# Nanobody variants against a Cyclobacteriaceae DUF493 protein

The target was a DUF493 domain-containing protein from Cyclobacteriaceae.

Target sequence: MMKKEFNKAAFKEKLDEQTSFPALYMFKFIVPSGKEDEVRGLLPKHEVVFKESAKGTYVSATIKAMMRDSQSIIEVYERASKIEGIISL

Starting nanobody sequence: EVQLVESGGRLVRTGGSLRLSCAASGSMSGVKFLGWFRQAPGKEREVVALISRSDGSSWHADFVKGRFTISRDNAKNTVYLQMNSLKPEDTAVYYCAAIQGSVLGAYWGQGTQVTVSS

The predicted pose of the binder on its target:
């Protein structure tokens, strides 16, 4: 099975077609417990709402942020992808 | 290529139960999670539950906690969603997903319709 790669250009085009910037954007992630500080570092000026899983193995993270443009959103996803075990929703 | 086929969606009454199935085929190399998402008319797609391929640990969204349970048959590359105490607001198309690290590059099934009547 070949790895399916995220197509940033297509995603950026879709954002630009559907959104008038600046806009409130909601980032949602699932991370292993213990990665909370790395998630906070994605958008340090913004509050992250964390919710723990029933077994405490994963936490969900929600960040609402006013994003200047589609590129700034993509850059958050790029930084997030470096966090071990993260799922970007 | 991963192919995902959902089944089990149907009309059920409020308070009823339903079990969805998702059969995965093809190479699962790189897939870390399997999951269920849903999309109601006029709403954004939302995650319902995820299960790790490596150890079977799971995560469930708060809005379904206690009512829905994701599980997996290790031998068959099949994931299930047991749905109990169904409510009209659970009405949606339910999608199975195979996720490497982001939903933006995930493999998706075609979806199965769940309709919960009053």
């Amino acid at each position: 099975m070949m790895k399916k790669e995220f197509n940033k250009a297509a995603f950026k085009e879709k954002l630009d077609e559907q959104t008038s910037f600046p806009a409130l954007y909601m980032f949602k992630f699932i991370v292993p417990s213990g990665k909370e500080d790395e998630v906070r570092g994605l958008l340090p000026k913004h509050e992250v709402v964390f919710k723990e899983s029933a077994k405490g193995t994963y936490v969900s993270a929600t960040i609402k942020a006013m994003m200047r443009d589609s590129q700034s959103i993509i850059e958050v996803y790029e930084r997030a992808s470096k966090i071990e075990g993260i799922i970007s929703l | 290529e991963v192919q995902l086929v959902e089944s089990g969606g149907r009309l059920v009454r409020t308070g009823g139960s339903l079990r969805l199935s998702c059969a995965a085929s093809g190479s699962m190399s790189g897939v870390k999670f399997l999951g269920w998402f849903r999309q109601a008319p006029g709403k954004e797609r939302e995650v319902v539950a995820l299960i790790s391929r490596s150890d079977g640990s799971s995560w469930h969204a708060d809005f379904v906690k206690g009512r829905f349970t994701i599980s997996r048959d290790n031998a068959k590359n099949t994931v299930y969603l047991q749905m109990n105490s169904l409510k009209p607001e659970d009405t949606a198309v339910y999608y199975c997903a195979a996720i490497q690290g982001s939903v933006l590059g995930a493999y998706w099934g075609q979806g199965t319709q769940v309709t919960v009547s009053s």

All structures were predicted, and every binding outcome was computed from them rather than measured.

## Alanine in place of Gly105

Gly105, in the binder's CDR3 loop, had no stable contact with the target. The alanine mutant looked like a wash in the predictions and was not kept. Its methyl group lay against target Glu5 and Phe6, but this added contact apparently counted for little.

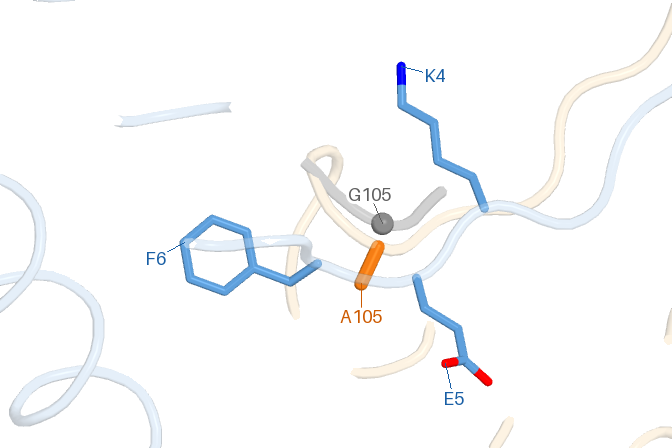
Alanine (orange) in place of binder Gly105 (gray), with target Lys4, Glu5 and Phe6 in blue. These views use one predicted model apiece and draw its polar contacts as dashes; some don't hold up in repeat predictions, and the text doesn't count them.

## Threonine in place of Ser58

Binder Ser58, in CDR2, only grazed target Tyr58. With threonine there, the binder was predicted to hold the target about as tightly as the best design so far, and serine stayed. Threonine brushed target Lys55 and Tyr58, probably too lightly to matter.

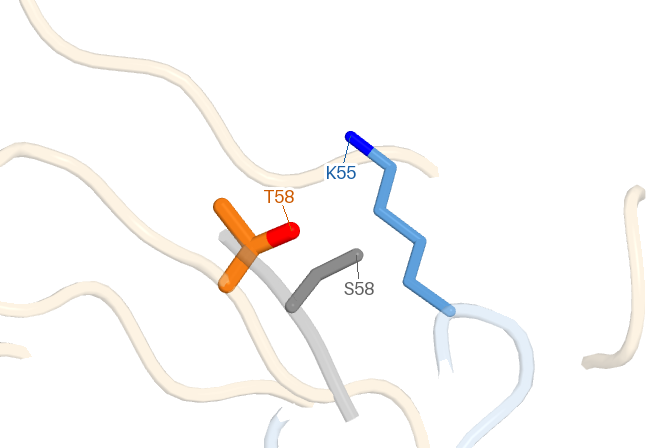
Threonine in place of binder Ser58, with target Lys55.

## Asparagine in place of Gln100

Gln100, in CDR3, made marginal contact with target Lys3 and Lys4. For the asparagine variant, predicted binding strength grew greatly, and the mutation was carried forward. Asn100 had no stable target contact in this model, so the contacts did not explain the gain. The shorter amide may have been easier to accommodate near the target's N-terminal segment.

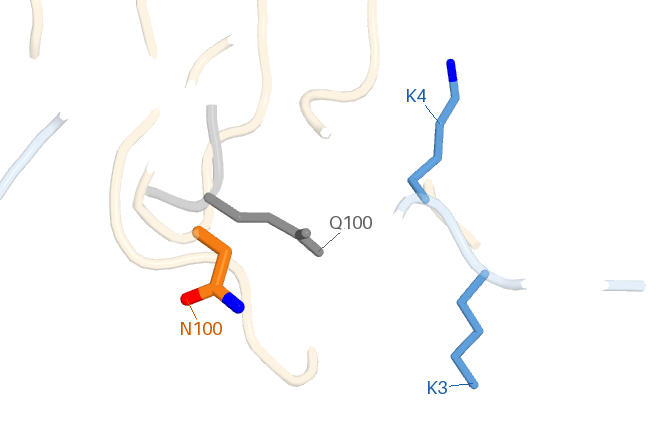
Asparagine in place of binder Gln100, with target Lys3 and Lys4.

## Glutamate in place of Ser102 and threonine in place of Tyr107

In CDR3, Ser102 lightly touched target Ser88, and Tyr107 rested against target Lys4. The double mutant looked like a large step backward in the predictions and was dropped. It could not be placed reliably on the target. Glutamate may have disturbed the backbone hydrogen bonds from neighboring binder Gly101 and Val103 to target Ser88, but the two mutations were not separated.

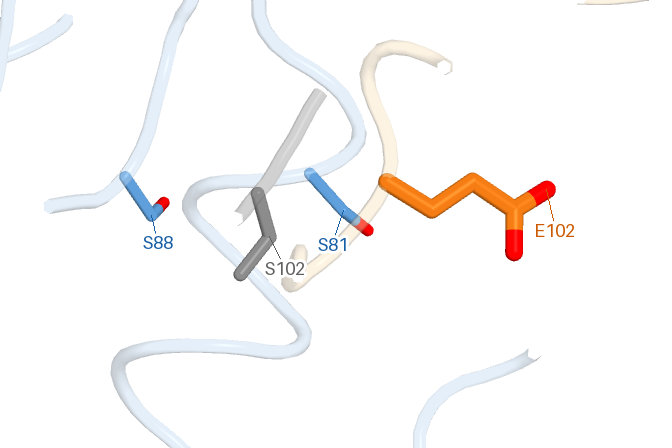
Glutamate in place of binder Ser102, overlaid on the earlier design's pose, with target Ser81 and Ser88.

## Alanine in place of Gly105, with Asn100 present

In the Asn100 design, binder Gly105 skimmed target Lys4 and Phe6. After the change to alanine, the modelled hold on the target matched that of the best design so far, and glycine was retained. Alanine only just reached target Phe6, probably burying little extra surface.

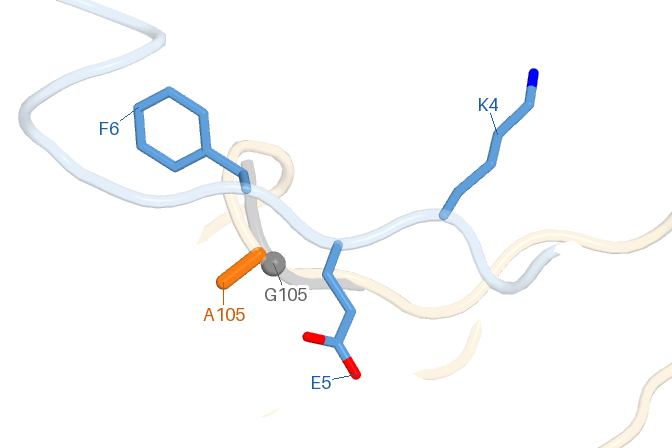
Alanine in place of binder Gly105, with target Lys4, Glu5 and Phe6.

## Leucine in place of Trp59 and asparagine in place of Tyr107

Trp59, in CDR2, lay against target Ile30 and Tyr58, both strand residues, while binder Tyr107 contacted target Lys4. For this variant, predicted binding strength persisted, and neither mutation was kept.

Leu59 met target Ile30 and Ser53, Asn107 had no stable partner, and the binder shifted. Binder Lys32, Phe33 and Leu50 gained contacts with target Ile87, Ile30 and Leu89, respectively. Binder Val47 parted from target Leu89, binder Leu50 left target Ile87, and binder Ser57 lost its hydrogen bond to target Tyr58. These gains and losses may have cancelled out.

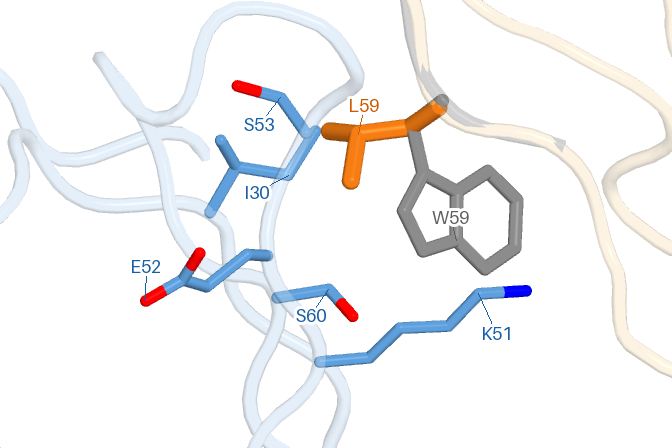
Leucine in place of binder Trp59, with the old binder overlaid on the new pose, near target Ile30, Lys51, Ser53 and Ser60.

## Asparagine in place of Ser52

Ser52, in CDR2, was in faint contact with target Tyr58. The asparagine mutant looked like an improvement in the predictions and became the best design so far. Asn52 formed a hydrogen bond to that tyrosine, suggesting that the longer polar side chain spanned a gap that serine could not.

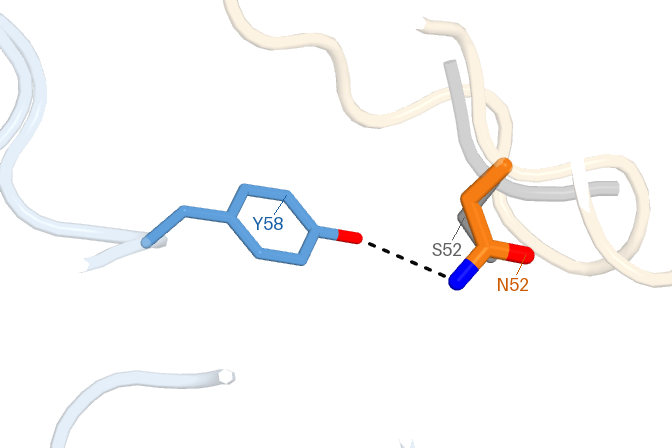
Asparagine in place of binder Ser52, with target Tyr58.

## Asparagine in place of Ile99

Ile99, in CDR3, grazed target Ile87. With asparagine there, the binder was predicted to hold on far more loosely than the best design so far, so isoleucine stayed. Asn99 kept the light contact, but the binder moved, and its Ser57 no longer lay against target Tyr58. A nonpolar residue at position 99 may help to support the loop's shape.

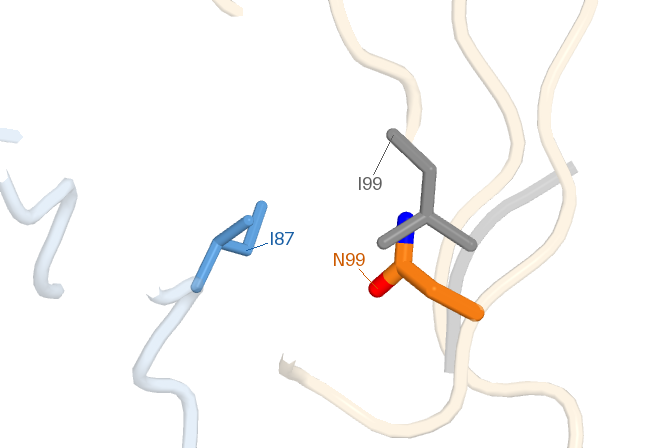
Asparagine in place of binder Ile99, with target Ile87.

## Glutamine in place of Trp59

Binder Trp59 covered target Ile30 and Tyr58. For the glutamine variant, predicted binding strength shrank sharply, and the mutation was discarded. No dependable binding arrangement emerged. Since leucine had been tolerated in an earlier double mutant, the likely requirement was a hydrophobic side chain over target Ile30, though not necessarily an aromatic one.

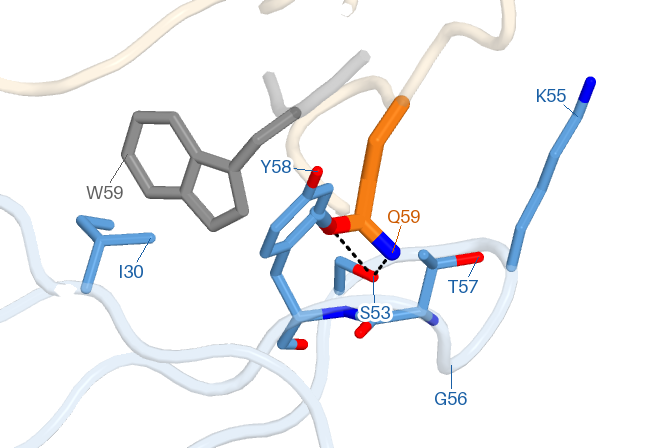
Glutamine in place of binder Trp59, with target Ile30, Ser53 and Tyr58.

## Methionine in place of Ile99

Binder Ile99, in marginal contact with target Ile87, was changed to methionine. In the predictions, this mutant looked like a wash, and it was not adopted. Met99 touched the same residue just as lightly. Set beside the asparagine result, this suggested that nonpolar character mattered more than exact shape.

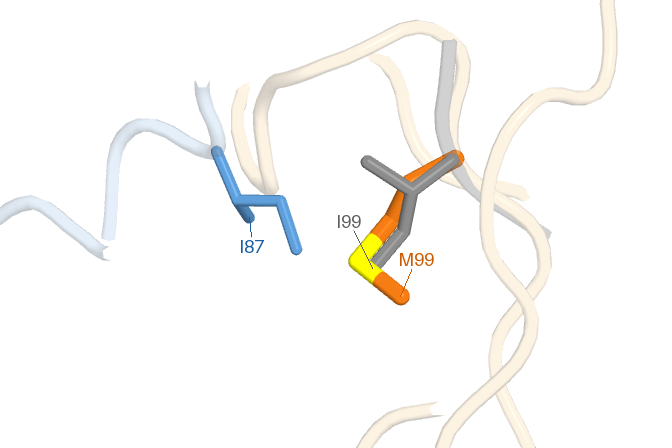
Methionine in place of binder Ile99, with target Ile87.

## Tryptophan in place of Ser58

Binder Ser58 still only brushed target Tyr58. After the change to tryptophan, the binder was expected to hold on about as tightly as the best design so far, which remained unchanged. The indole ring leaned on target Lys55, a flexible side chain that probably offered little stabilization.

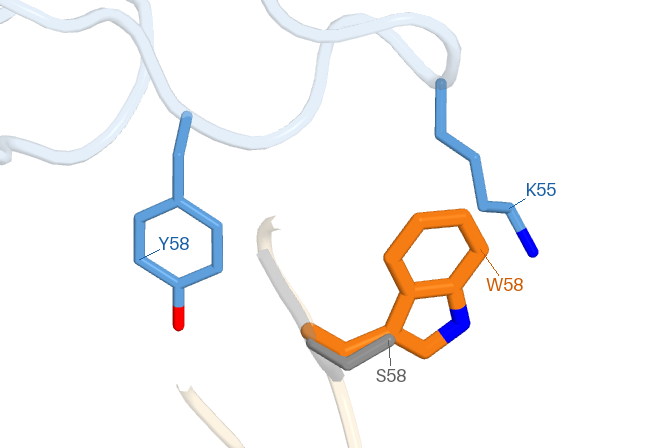
Tryptophan in place of binder Ser58, with target Lys55 and Tyr58.

## Tyrosine in place of Leu104

Leu104, in CDR3, sat among the target's loop residue Phe6 and helical residues Phe11 and Tyr77. For the tyrosine variant, computed binding strength held steady, and leucine was retained. Tyr104 kept these aromatic partners, reached target Leu89 and formed a hydrogen bond to its backbone. The cost of removing water from the hydroxyl group may have offset the added interactions.

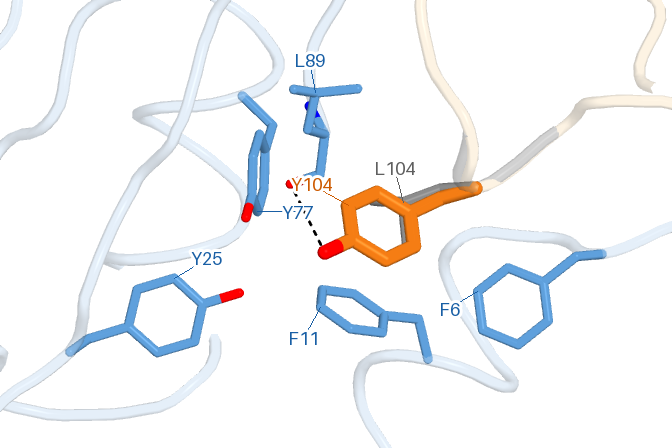
Tyrosine in place of binder Leu104, with target Phe6, Phe11, Tyr25, Tyr77 and Leu89.

## Valine in place of Gly105

Binder Gly105 made glancing contact with target Lys4. The valine mutant looked like a major setback in the predictions and was rejected. Its position on the target was uncertain. Because alanine had been tolerated, the branched side chain was probably too bulky for the site or too restrictive for the loop's backbone.

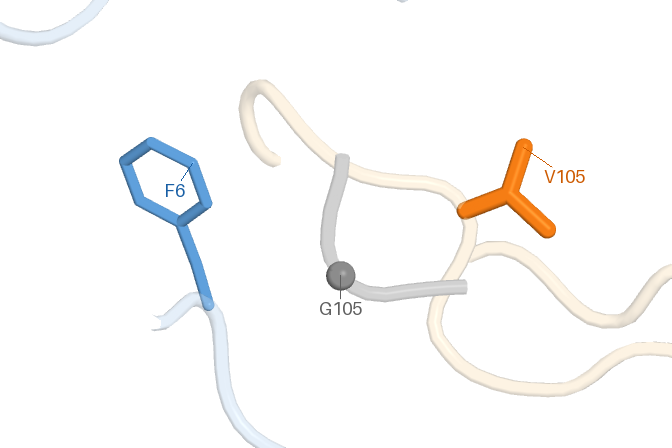
Valine in place of binder Gly105, overlaid on the earlier design's pose, with target Phe6.

## Aspartate in place of Asn52 and arginine in place of Ser57

In CDR2, Asn52 and Ser57 both formed hydrogen bonds to target Tyr58, and Ser57 also lay against it. After both mutations, the predicted hold was looser than that of the best design so far, and neither was kept. Asp52 preserved its hydrogen bond, whereas Arg57 contacted target Thr57 and Tyr58 without one. Loss of the serine's bond was a plausible cause, although either new charge could have contributed.

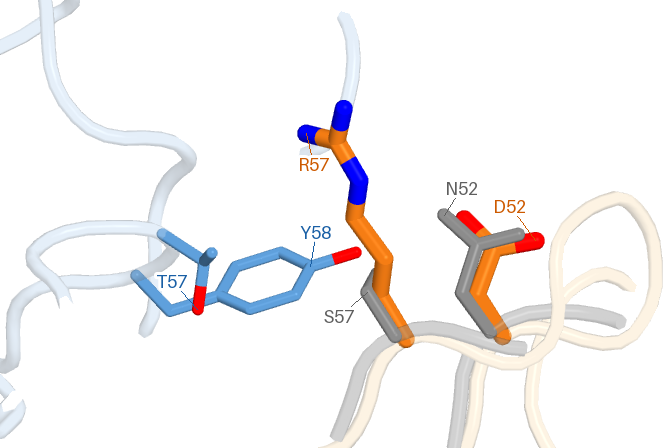
Aspartate in place of binder Asn52 and arginine in place of binder Ser57, with target Thr57 and Tyr58.

## Threonine in place of Ser58, with Asn52 and Asn100 present

Binder Ser58 remained on the fringe of target Tyr58. For the threonine variant, predicted binding strength persisted, and serine again stayed. Threonine made the same faint contact, consistent with a position that contributed little to the interface.

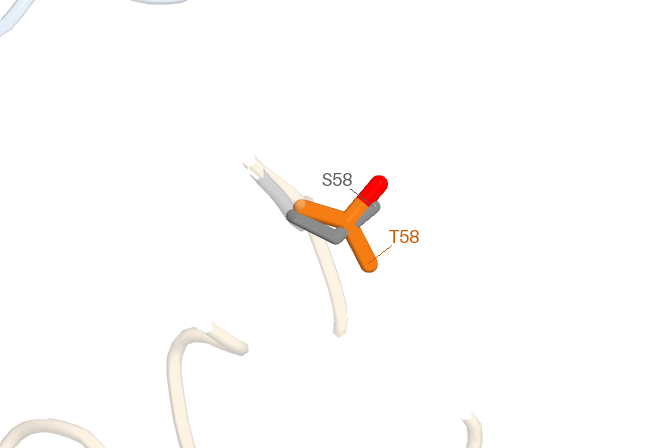
Threonine in place of binder Ser58, with no target residue near enough to be drawn.

## Glycine in place of Ser102

Binder Ser102 only skimmed target Ser88. The glycine mutant looked like a large step backward in the predictions and was dropped. Gly102 lightly touched target Ile87 and Ser88, so the contacts did not account for the loss. Glycine may have made this backbone-pairing stretch of CDR3 too flexible.

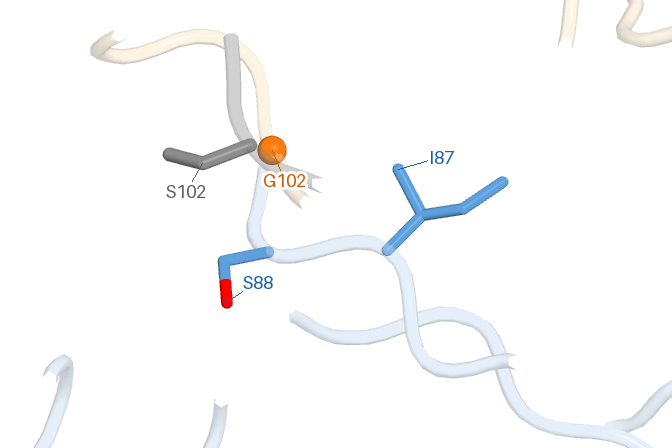
Glycine in place of binder Ser102, with target Ile87 and Ser88.

## Methionine in place of Ser57

Binder Ser57 rested against target Tyr58 and formed a hydrogen bond to it. With methionine there, the binder was predicted to hold on more loosely than the best design so far, so serine was retained. Met57 lay against target Thr57 instead. As in the arginine-containing variant, the hydrogen bond was gone, supporting the inference that a small polar residue suited this position.

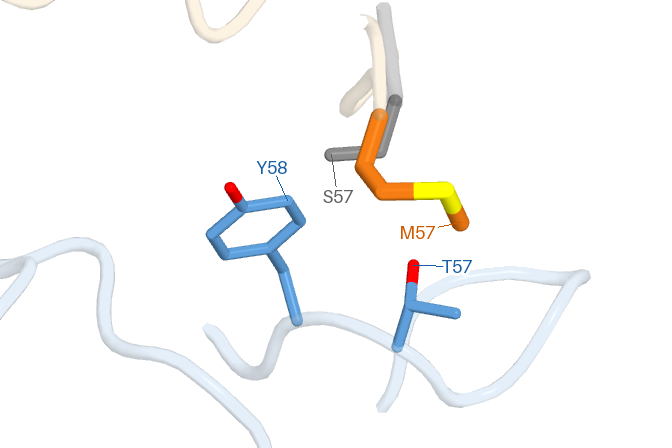
Methionine in place of binder Ser57, with target Thr57 and Tyr58.

## Alanine in place of Gly105 and glutamate in place of Tyr107

Binder Gly105 grazed target Lys4, while binder Tyr107 lay along target Lys3 and Lys4 and formed a hydrogen bond to the latter's backbone. For the double mutant, predicted binding strength grew, and both mutations were carried forward.

Ala105 settled against target Phe6 and Glu107 against target Met2, while binder Leu50 lost contact with target Ile87. A negative charge may have suited the target's lysine-rich N-terminus, although Glu107 formed no salt bridge. Alanine alone had been neutral, but only in earlier designs, so the gain could not be assigned to either mutation.

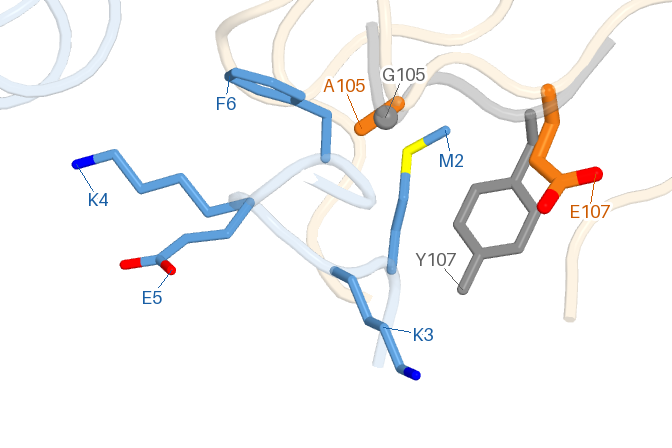
Alanine in place of binder Gly105 and glutamate in place of binder Tyr107, with target Met2 through Phe6.

## Phenylalanine in place of Ser29

Ser29, in CDR1, contacted target Met1 and shared a backbone hydrogen bond with target Met2. The phenylalanine mutant looked neither better nor worse in the predictions and was not kept. Both interactions survived, probably because a backbone bond depends little on the side chain.

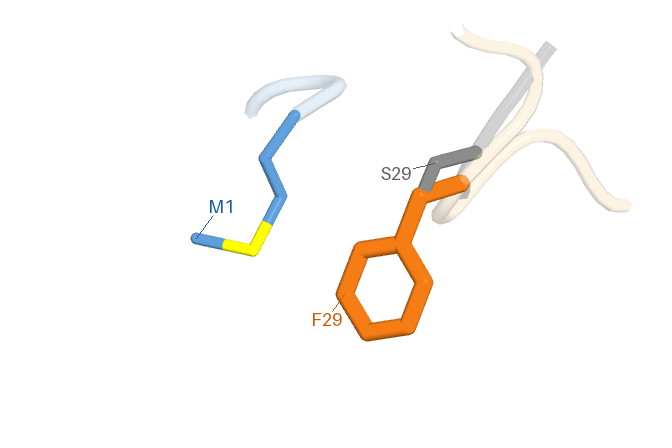
Phenylalanine in place of binder Ser29, with target Met1.

## The design with Asn52, Asn100, Ala105 and Glu107

The best design overall had asparagine in place of both Ser52 and Gln100, alanine in place of Gly105 and glutamate in place of Tyr107. Its predicted binding was far better than that of the starting design, and its interface was modelled with confidence. In this complex, binder Asn100 lay against target Met2 and Lys4 and formed a hydrogen bond to the Met2 backbone, contacts not evident when it was introduced.

Final nanobody sequence: EVQLVESGGRLVRTGGSLRLSCAASGSMSGVKFLGWFRQAPGKEREVVALINRSDGSSWHADFVKGRFTISRDNAKNTVYLQMNSLKPEDTAVYYCAAINGSVLAAEWGQGTQVTVSS

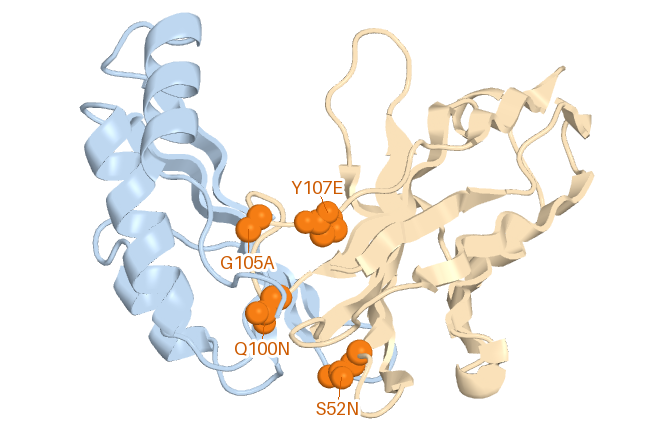
The whole final complex, with the target in pale blue, the binder in pale orange and side chains that differ from the start as orange spheres.

## What the predictions favored against this target

The predictions favored hydrophobic cover for the target's nonpolar surfaces. Binder Trp59 and Leu50 covered target Ile30, binder Phe33 met target Tyr58 and Ile87, and framework residues Phe37 and Val47 met target Leu89. Either leucine or tyrosine at binder position 104 suited the aromatic cluster of target Phe6, Phe11 and Tyr77.

Polar contacts completed the interface. Binder Gly101 and Val103 paired with the backbone of target Ser88, and binder Asp62 formed a salt bridge with target Lys51, although these positions were never varied. Target Tyr58 was best served by short hydrogen-bonding side chains, binder Asn52 and Ser57. Along the target's N-terminal segment, the predictions preferred binder Asn100 and the combination of Ala105 with Glu107.

The predictions argued against polar amides at binder positions 59 and 99, long side chains at 57 and valine at 105. Both variants that replaced binder Ser102 also fared badly. Light contact was therefore a poor guide to tolerance: binder position 58 accepted threonine or tryptophan, whereas the equally lightly engaged positions 99 and 102 were highly sensitive.